Nanobody variants against a SnoaL-like domain-containing protein

A lone tryptophan sits in the largely helical site considered here, among small nonpolar residues and scattered charges. The target is a SnoaL-like domain-containing protein from Actinomycetes, and the binder is a 116-residue nanobody. Every structure and outcome below is a computed prediction, untested by experiment.

Target sequence: MTTPLGQVQAFYTAARSADAVGLAKLLHPGFEAHTAPGMPCGAGGAFHGPDEALGRIWGAVYQEFETVPYPETWQETSDGTFVVTGHYRGTARSTGRAYEAEFVHLWRVADDKLSWLHQYTDTTRWNEALTPIERV

Starting nanobody: QLQLVESGGGLVQAGGSMRLSCAASGTILYYGVGWHRQAPGKQRELVAKIFFDGTRYDDSVKGRFTISRDNTKNTVYLQMNSLKVEDTAVYYCAASKSLKYEDLYWGQGTQVTVSS

Predicted complex (target, then binder):
Amino acid sequence: MTTPLGQVQAFYTAARSADAVGLAKLLHPGFEAHTAPGMPCGAGGAFHGPDEALGRIWGAVYQEFETVPYPETWQETSDGTFVVTGHYRGTARSTGRAYEAEFVHLWRVADDKLSWLHQYTDTTRWNEALTPIERV
Amino acid sequence: QLQLVESGGGLVQAGGSMRLSCAASGTILYYGVGWHRQAPGKQRELVAKIFFDGTRYDDSVKGRFTISRDNTKNTVYLQMNSLKVEDTAVYYCAASKSLKYEDLYWGQGTQVTVSS
């Protein structure tokens, strides 16, 4: 059964398993994404359409990080925006450093597809993980 | 199972150019696709990969190599310019359904030899 909330939940299922095909099939042809500007790997800013978002956000992030978004709270606003809070947990592949970054994802759904994402996250955690630890 | 066939390898003089092709037996639209190389006595290393509009290159080839794809032909290309003797290797195409670029499907490889 397909519901708007079910589609948002399916994003986290696909992301947890790093399922590129599943993730791509969830996105509306008109998908728009806004991610935190301070994200590393070129993954911050505004992205238009599913191809740009898939390649420049999730493709870039998962290639640099072994990571999973863990959703913790779920709310819906009166105008149909889904608010999901949680943490990304994982490691940066280049450094092996573990990290944890809080996020808030705002989602909208149109035509049973994810149509809009706005991400807030603690970009300091992301960027610190990519920095090698200095010896003392 | 998905099959990948590389072509376009051969002998080329240093400073020259060459284009490798990786033809897939079926659609690779949602796959991450990459080129890897293995020189004699060395470990296989990633050279470049592509996923939709996202590309990534090993530092040793940035500015010289370009990965691209033709979705209508299920083919991924590696354009190699300003070739150096150290680019000599067997070049392998690989593809993955995973955003992590894991559980790879491999091609058979094509030899690239750069002479001085």

Numbering runs sequentially along each chain, following no antibody scheme. All swaps are in the nanobody, and each variant is compared with the parent sequence, the best design so far.

1. In the binder, Leu29 of CDR1 has no steady contact, while Lys100 of CDR3 rests on target Ala18 and forms a salt bridge with target Glu66. Is predicted binding preserved, improved, or reduced following L29R and K100R? Prediction: Greatly improved, and this becomes the parent sequence. Arg29 gains a salt bridge with target Asp51, and Arg100 keeps both partners despite lying near target Arg93. The added charge pair probably helps, though neither swap is tested alone.

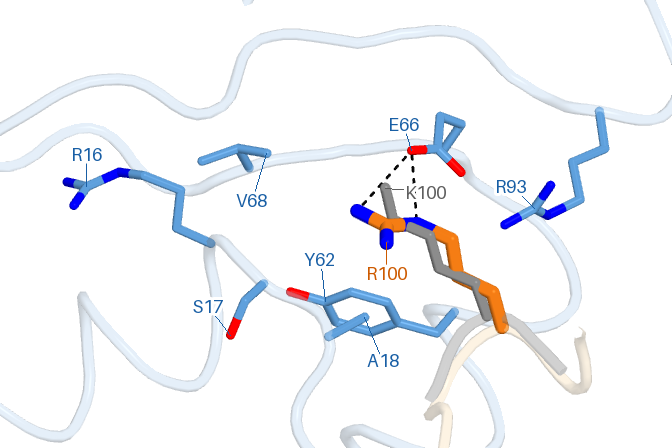
K100R near target Ala18, Glu66 and Arg93, with the old side chain gray, the new one orange and target residues blue. The close-ups each come from a single predicted structure, whose polar contacts are dashed; a bond that most other predictions lack is treated as absent in the text.

2. Binder Phe52, in CDR2, lies against target Ala24, Asp51 and Leu54. Binder Leu99, in CDR3, touches target Ala18, Ala20, Trp58 and Tyr62. Do F52Y and L99I reduce modelled affinity? Prediction: Yes, affinity seems to decrease, so both are dropped. Tyr52 loses target Ala24, and Ile99 trades target Ala20 for Gly59. Binder Arg100 loses its salt bridge and binder Tyr30 leaves target Lys25, suggesting a poorer fit overall.

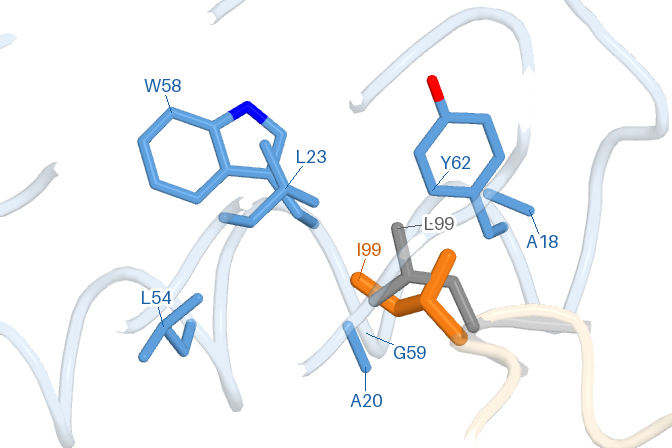
L99I among target Ala18, Ala20, Trp58, Gly59 and Tyr62.

3. In CDR2, Phe52 covers target Ala24, Asp51 and Leu54, and the binder's Arg56 leans on target Gln63. Any predicted binding penalty from F52V and R56K? Prediction: None; it's a bonus, and both swaps carry forward. Val52 meets target Asp51 and Gly55, while Lys56 keeps target Gln63. Binder Tyr30 leaves target Val21 and Lys25 for Leu54 and Asp51, hydrogen bonding to the latter. The smaller valine may make room for it.

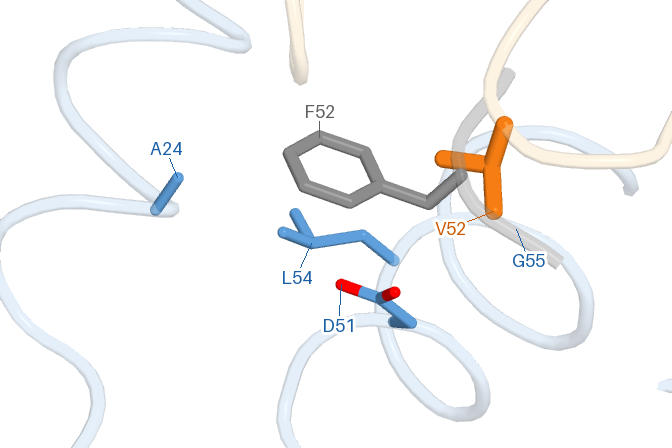
F52V beside target Ala24, Asp51, Leu54 and Gly55.

4. Binder Asp53, in CDR2, forms a salt bridge with target Arg56. Binder Lys97, in CDR3, touches target Val21 and shares a backbone hydrogen bond with target Ala20. With D53W and K97Y, is modelled binding tightened or loosened? Prediction: Much loosened, by the look of it, and neither is kept. No reliable pose emerges. Losing the salt bridge or accommodating two bulky rings could be responsible.

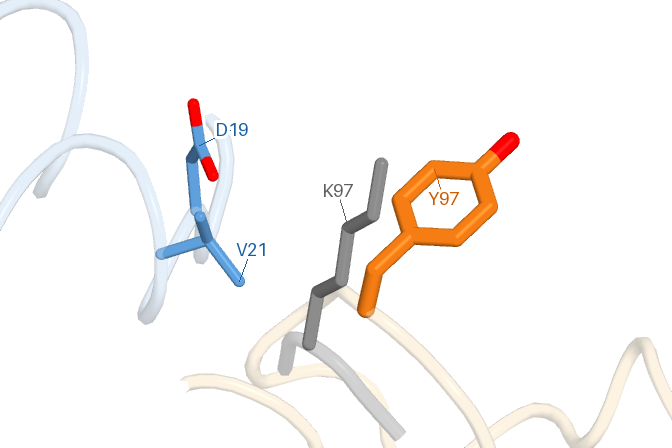
K97Y near target Asp19 and Val21.

5. Binder Tyr30, in CDR1, contacts target Ala24, Asp51 and Leu54, while binder Arg100 engages target Ala18 and Glu66. Is the Y30N, R100Y variant predicted to bind more strongly? Prediction: No, it appears to bind far more weakly, and the parent sequence stands. The nanobody cannot be placed with confidence. Asparagine may be too short to replace the ring, and tyrosine cannot replace arginine's charge.

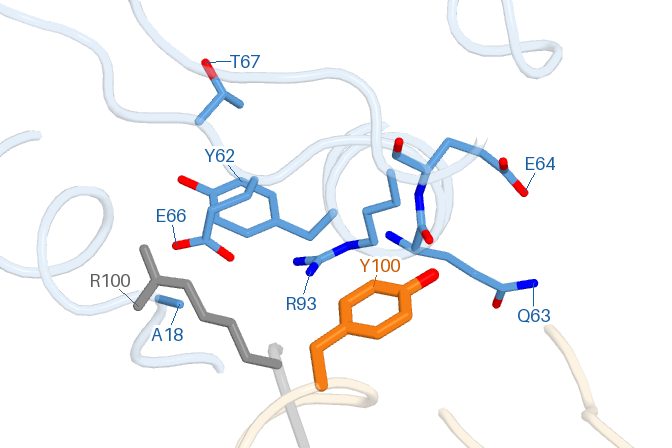
R100Y overlaid on the parent's pose, near target Ala18, Tyr62 and Glu66.

6. Binder Tyr30 hydrogen bonds to target Asp51, and binder Arg100 pairs with target Glu66. Is predicted binding preserved, improved, or reduced following Y30N and R100Q? Prediction: Sharply reduced, so the variant is discarded. Its pose is uncertain. Glutamine is polar but uncharged, so the missing salt bridge may matter, although Y30N alone could explain both this result and the previous one.

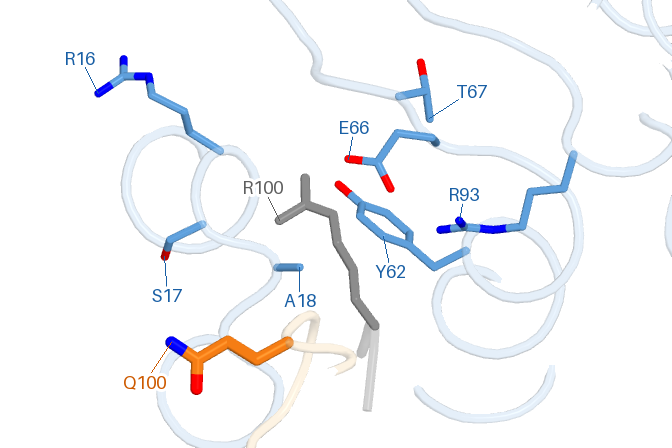
R100Q overlaid on the parent's pose, near target Ala18, Glu66 and Arg93.

7. Binder Tyr31, in CDR1, rests on target Val21, and binder Leu99 nestles among target Ala18, Ala20, Trp58 and Tyr62. Do Y31D and L99D reduce expected affinity? Prediction: Yes, affinity seems to fall steeply, and both are rejected. No dependable binding arrangement appears. Burying carboxylates against these largely nonpolar groups probably costs their hydration and returns little.

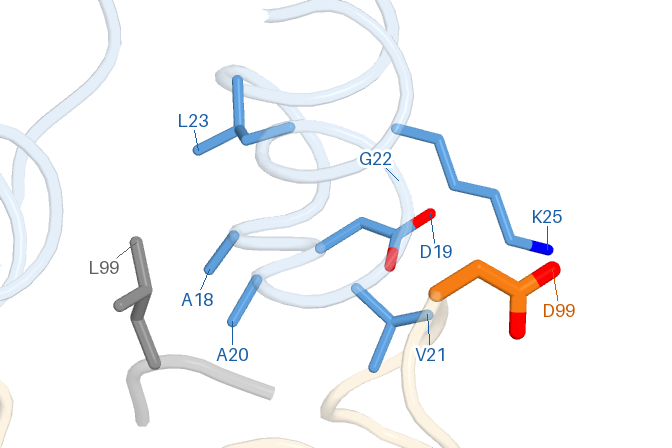
L99D overlaid on the parent's pose, near target Ala18, Asp19, Ala20 and Val21.

8. Binder Asp103, in CDR3, makes no lasting contact with the target. Any predicted binding penalty from D103G? Prediction: None; it's a gain, and the swap joins the parent sequence. Gly103 has no steady partner either, so contacts do not explain the result. Greater loop freedom or the removal of a negative charge might contribute.

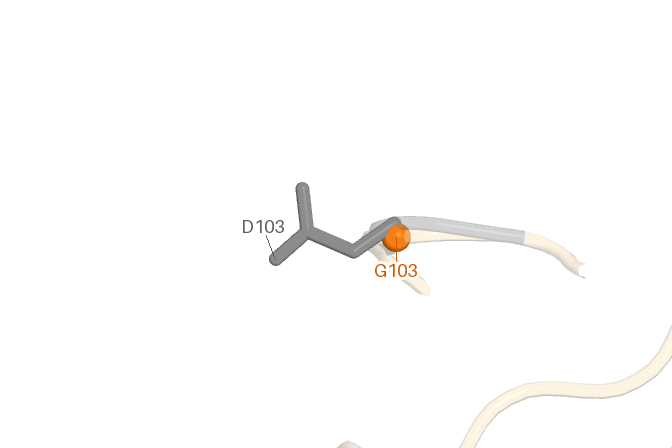
D103G, with no target residue close enough to be drawn.

9. Binder Val52 touches target Asp51 and Gly55. Binder Arg100 engages target Ala18 and Glu66, and now hydrogen bonds to the backbone of target Arg16. With V52A and R100I, is modelled binding tightened or loosened? Prediction: Considerably loosened, it seems, and neither is retained. The pose shifts, and Ala52 only grazes target Asp51, Leu54 and Gly55. Ile100 meets target Ala18 and Tyr62 without arginine's polar bonds, and binder Tyr30 loses its packing against target Asp51. Either swap could be to blame.

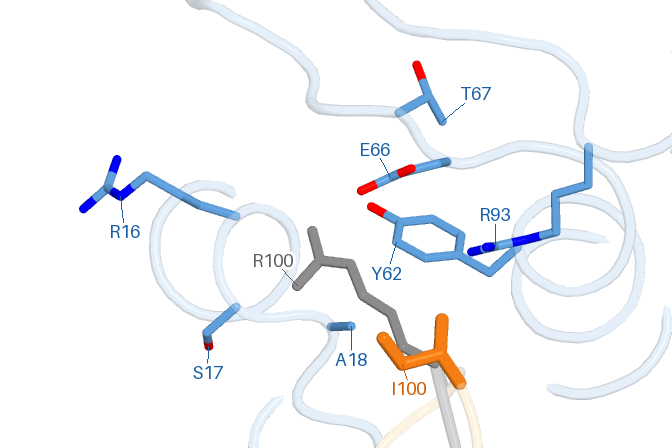
R100I near target Arg16, Ala18, Tyr62 and Glu66.

10. Binder Lys97 lies against target Val21, and its backbone now hydrogen bonds to those of target Ala20 and Val21. Is the K97G variant predicted to bind more strongly? Prediction: No, it appears much weaker, so lysine stays. No convincing pose is found. Glycine can make the same backbone bonds, which suggests that a side chain is needed for packing or for holding the loop in shape.

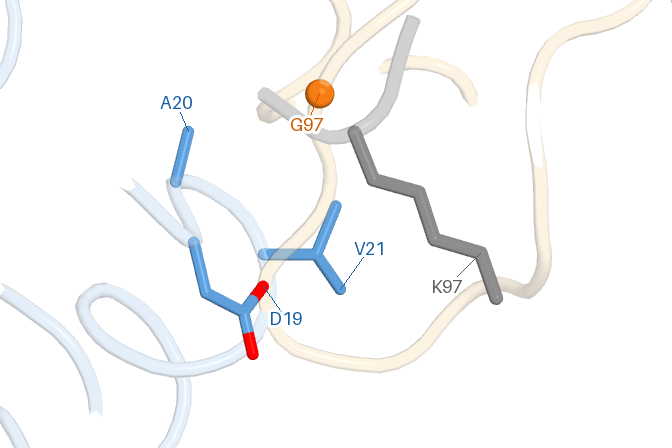
K97G overlaid on the parent's pose, beside target Asp19, Ala20 and Val21.

11. Binder Arg29 and Tyr30 converge on target Asp51, through a salt bridge and a hydrogen bond respectively. Is predicted binding preserved, improved, or reduced following R29N and Y30N? Prediction: Greatly reduced, leaving the parent sequence unchanged. The nanobody's position is unresolved. Two short, neutral amides probably cannot reproduce CDR1's grip on that aspartate.

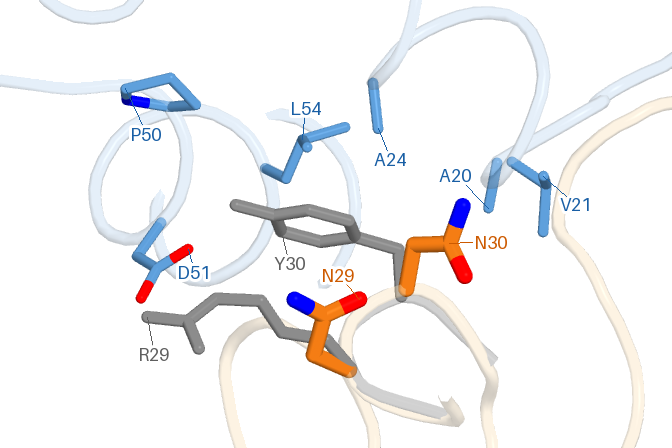
R29N and Y30N overlaid on the parent's pose, near target Ala24, Asp51 and Leu54.

12. Binder Tyr30 spans target Ala24, Asp51 and Leu54, and binder Asp53 pairs with target Arg56. Do Y30K and D53W reduce modelled affinity? Prediction: Yes, affinity seems to drop sharply, and both are set aside. There is no trustworthy pose. Lysine could in principle pair with target Asp51, but that may not offset losing an aromatic ring and an existing salt bridge.

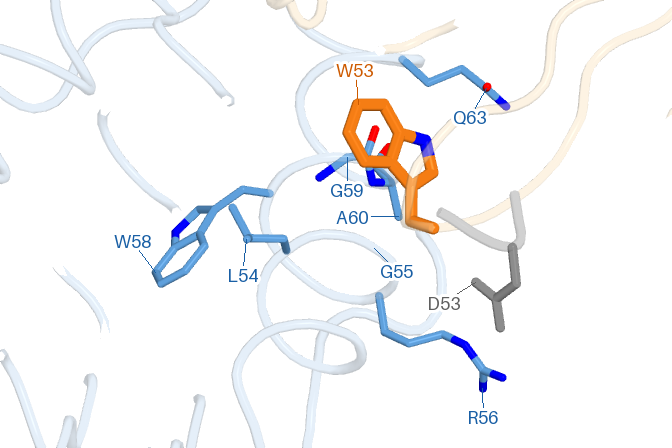
D53W overlaid on the parent's pose, near target Gly55, Arg56 and Gly59.

13. In CDR3, Ser98 brushes target Ser17, Ala18 and Ala20, while its neighbor Leu99 fits against target Ala18, Ala20, Trp58 and Tyr62. Any predicted binding penalty from S98G and L99I? Prediction: Yes, a heavy one, and neither carries forward. The complex cannot be modelled confidently. Glycine may slacken the loop just where isoleucine alters its fit.

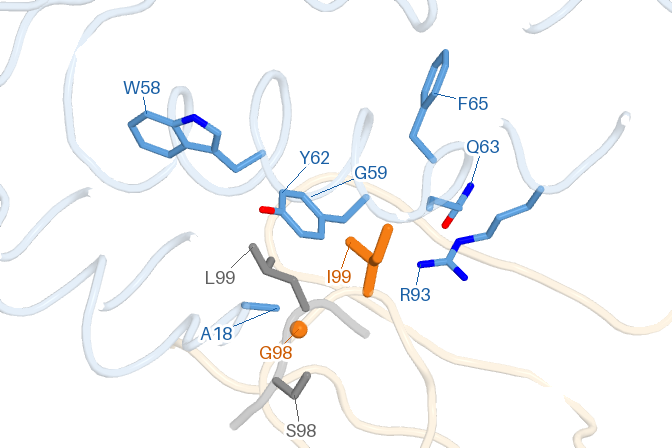
S98G and L99I overlaid on the parent's pose, near target Ala18, Trp58 and Tyr62.

14. Binder Tyr31 sits against target Val21. With Y31G, is expected binding tightened or loosened? Prediction: Greatly loosened, apparently, so tyrosine remains. No clear pose emerges. As with Y31D, the ring is gone, and this single swap suggests that it matters for covering the valine or supporting CDR1.

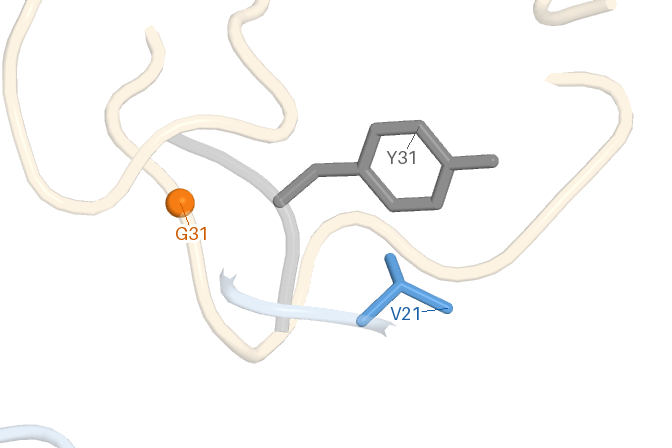
Y31G beside target Val21.

15. Binder Leu99 contacts target Ala18, Ala20, Trp58 and Tyr62, with a backbone hydrogen bond to the first. Is the L99I variant predicted to bind more strongly? Prediction: No, it appears to bind far more weakly, and leucine is kept. Ile99 preserves the backbone bond but exchanges target Ala20 for Gly59, and binder Arg100 loses its hydrogen bond to target Arg16. The two side chains are isomers, so branching nearer the backbone probably spoils the fit.

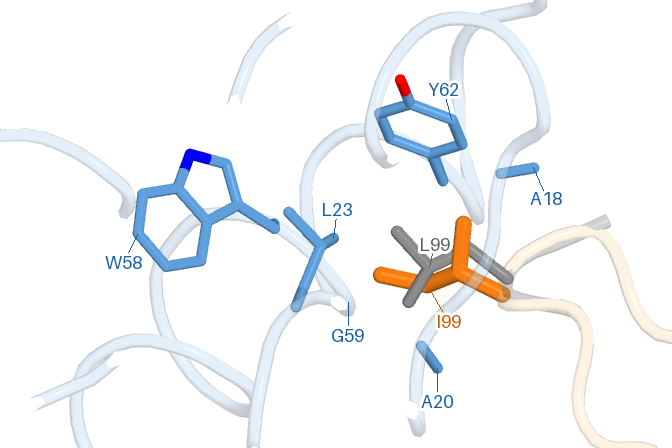
L99I among target Ala18, Ala20, Leu23, Trp58, Gly59 and Tyr62.

The best design overall is variant 8, which carries L29R, F52V, R56K, K100R and D103G. It is predicted to bind far better than the start, with a confidently modelled interface.

Final sequence: QLQLVESGGGLVQAGGSMRLSCAASGTIRYYGVGWHRQAPGKQRELVAKIFVDGTKYDDSVKGRFTISRDNTKNTVYLQMNSLKVEDTAVYYCAASKSLRYEGLYWGQGTQVTVSS

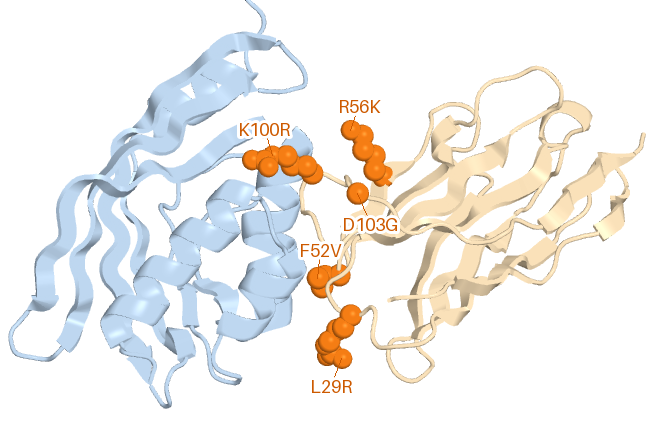
The final complex, with the target pale blue, the binder pale orange and side chains that differ from the start as orange spheres.

The predictions favor a binder with well-fitted nonpolar contacts and complementary charges. Single swaps give the clearest support: leucine at 99 against target Ala20, Trp58 and Tyr62, tyrosine at 31 and lysine at 97 against target Val21, and glycine over aspartate at 103. Binder Phe51 also meets target Ala20, Leu54 and Gly59, but is never varied.

Paired swaps suggest, less firmly, arginine at 29 and tyrosine at 30 for target Asp51, a medium-sized valine at 52, aspartate at 53 for target Arg56, and arginine at 100 for target Glu66. The predictions disfavor breaking those charge pairs, removing the rings at 30 and 31, putting acids against the nonpolar patch, and placing glycine at 97 or isoleucine at 99.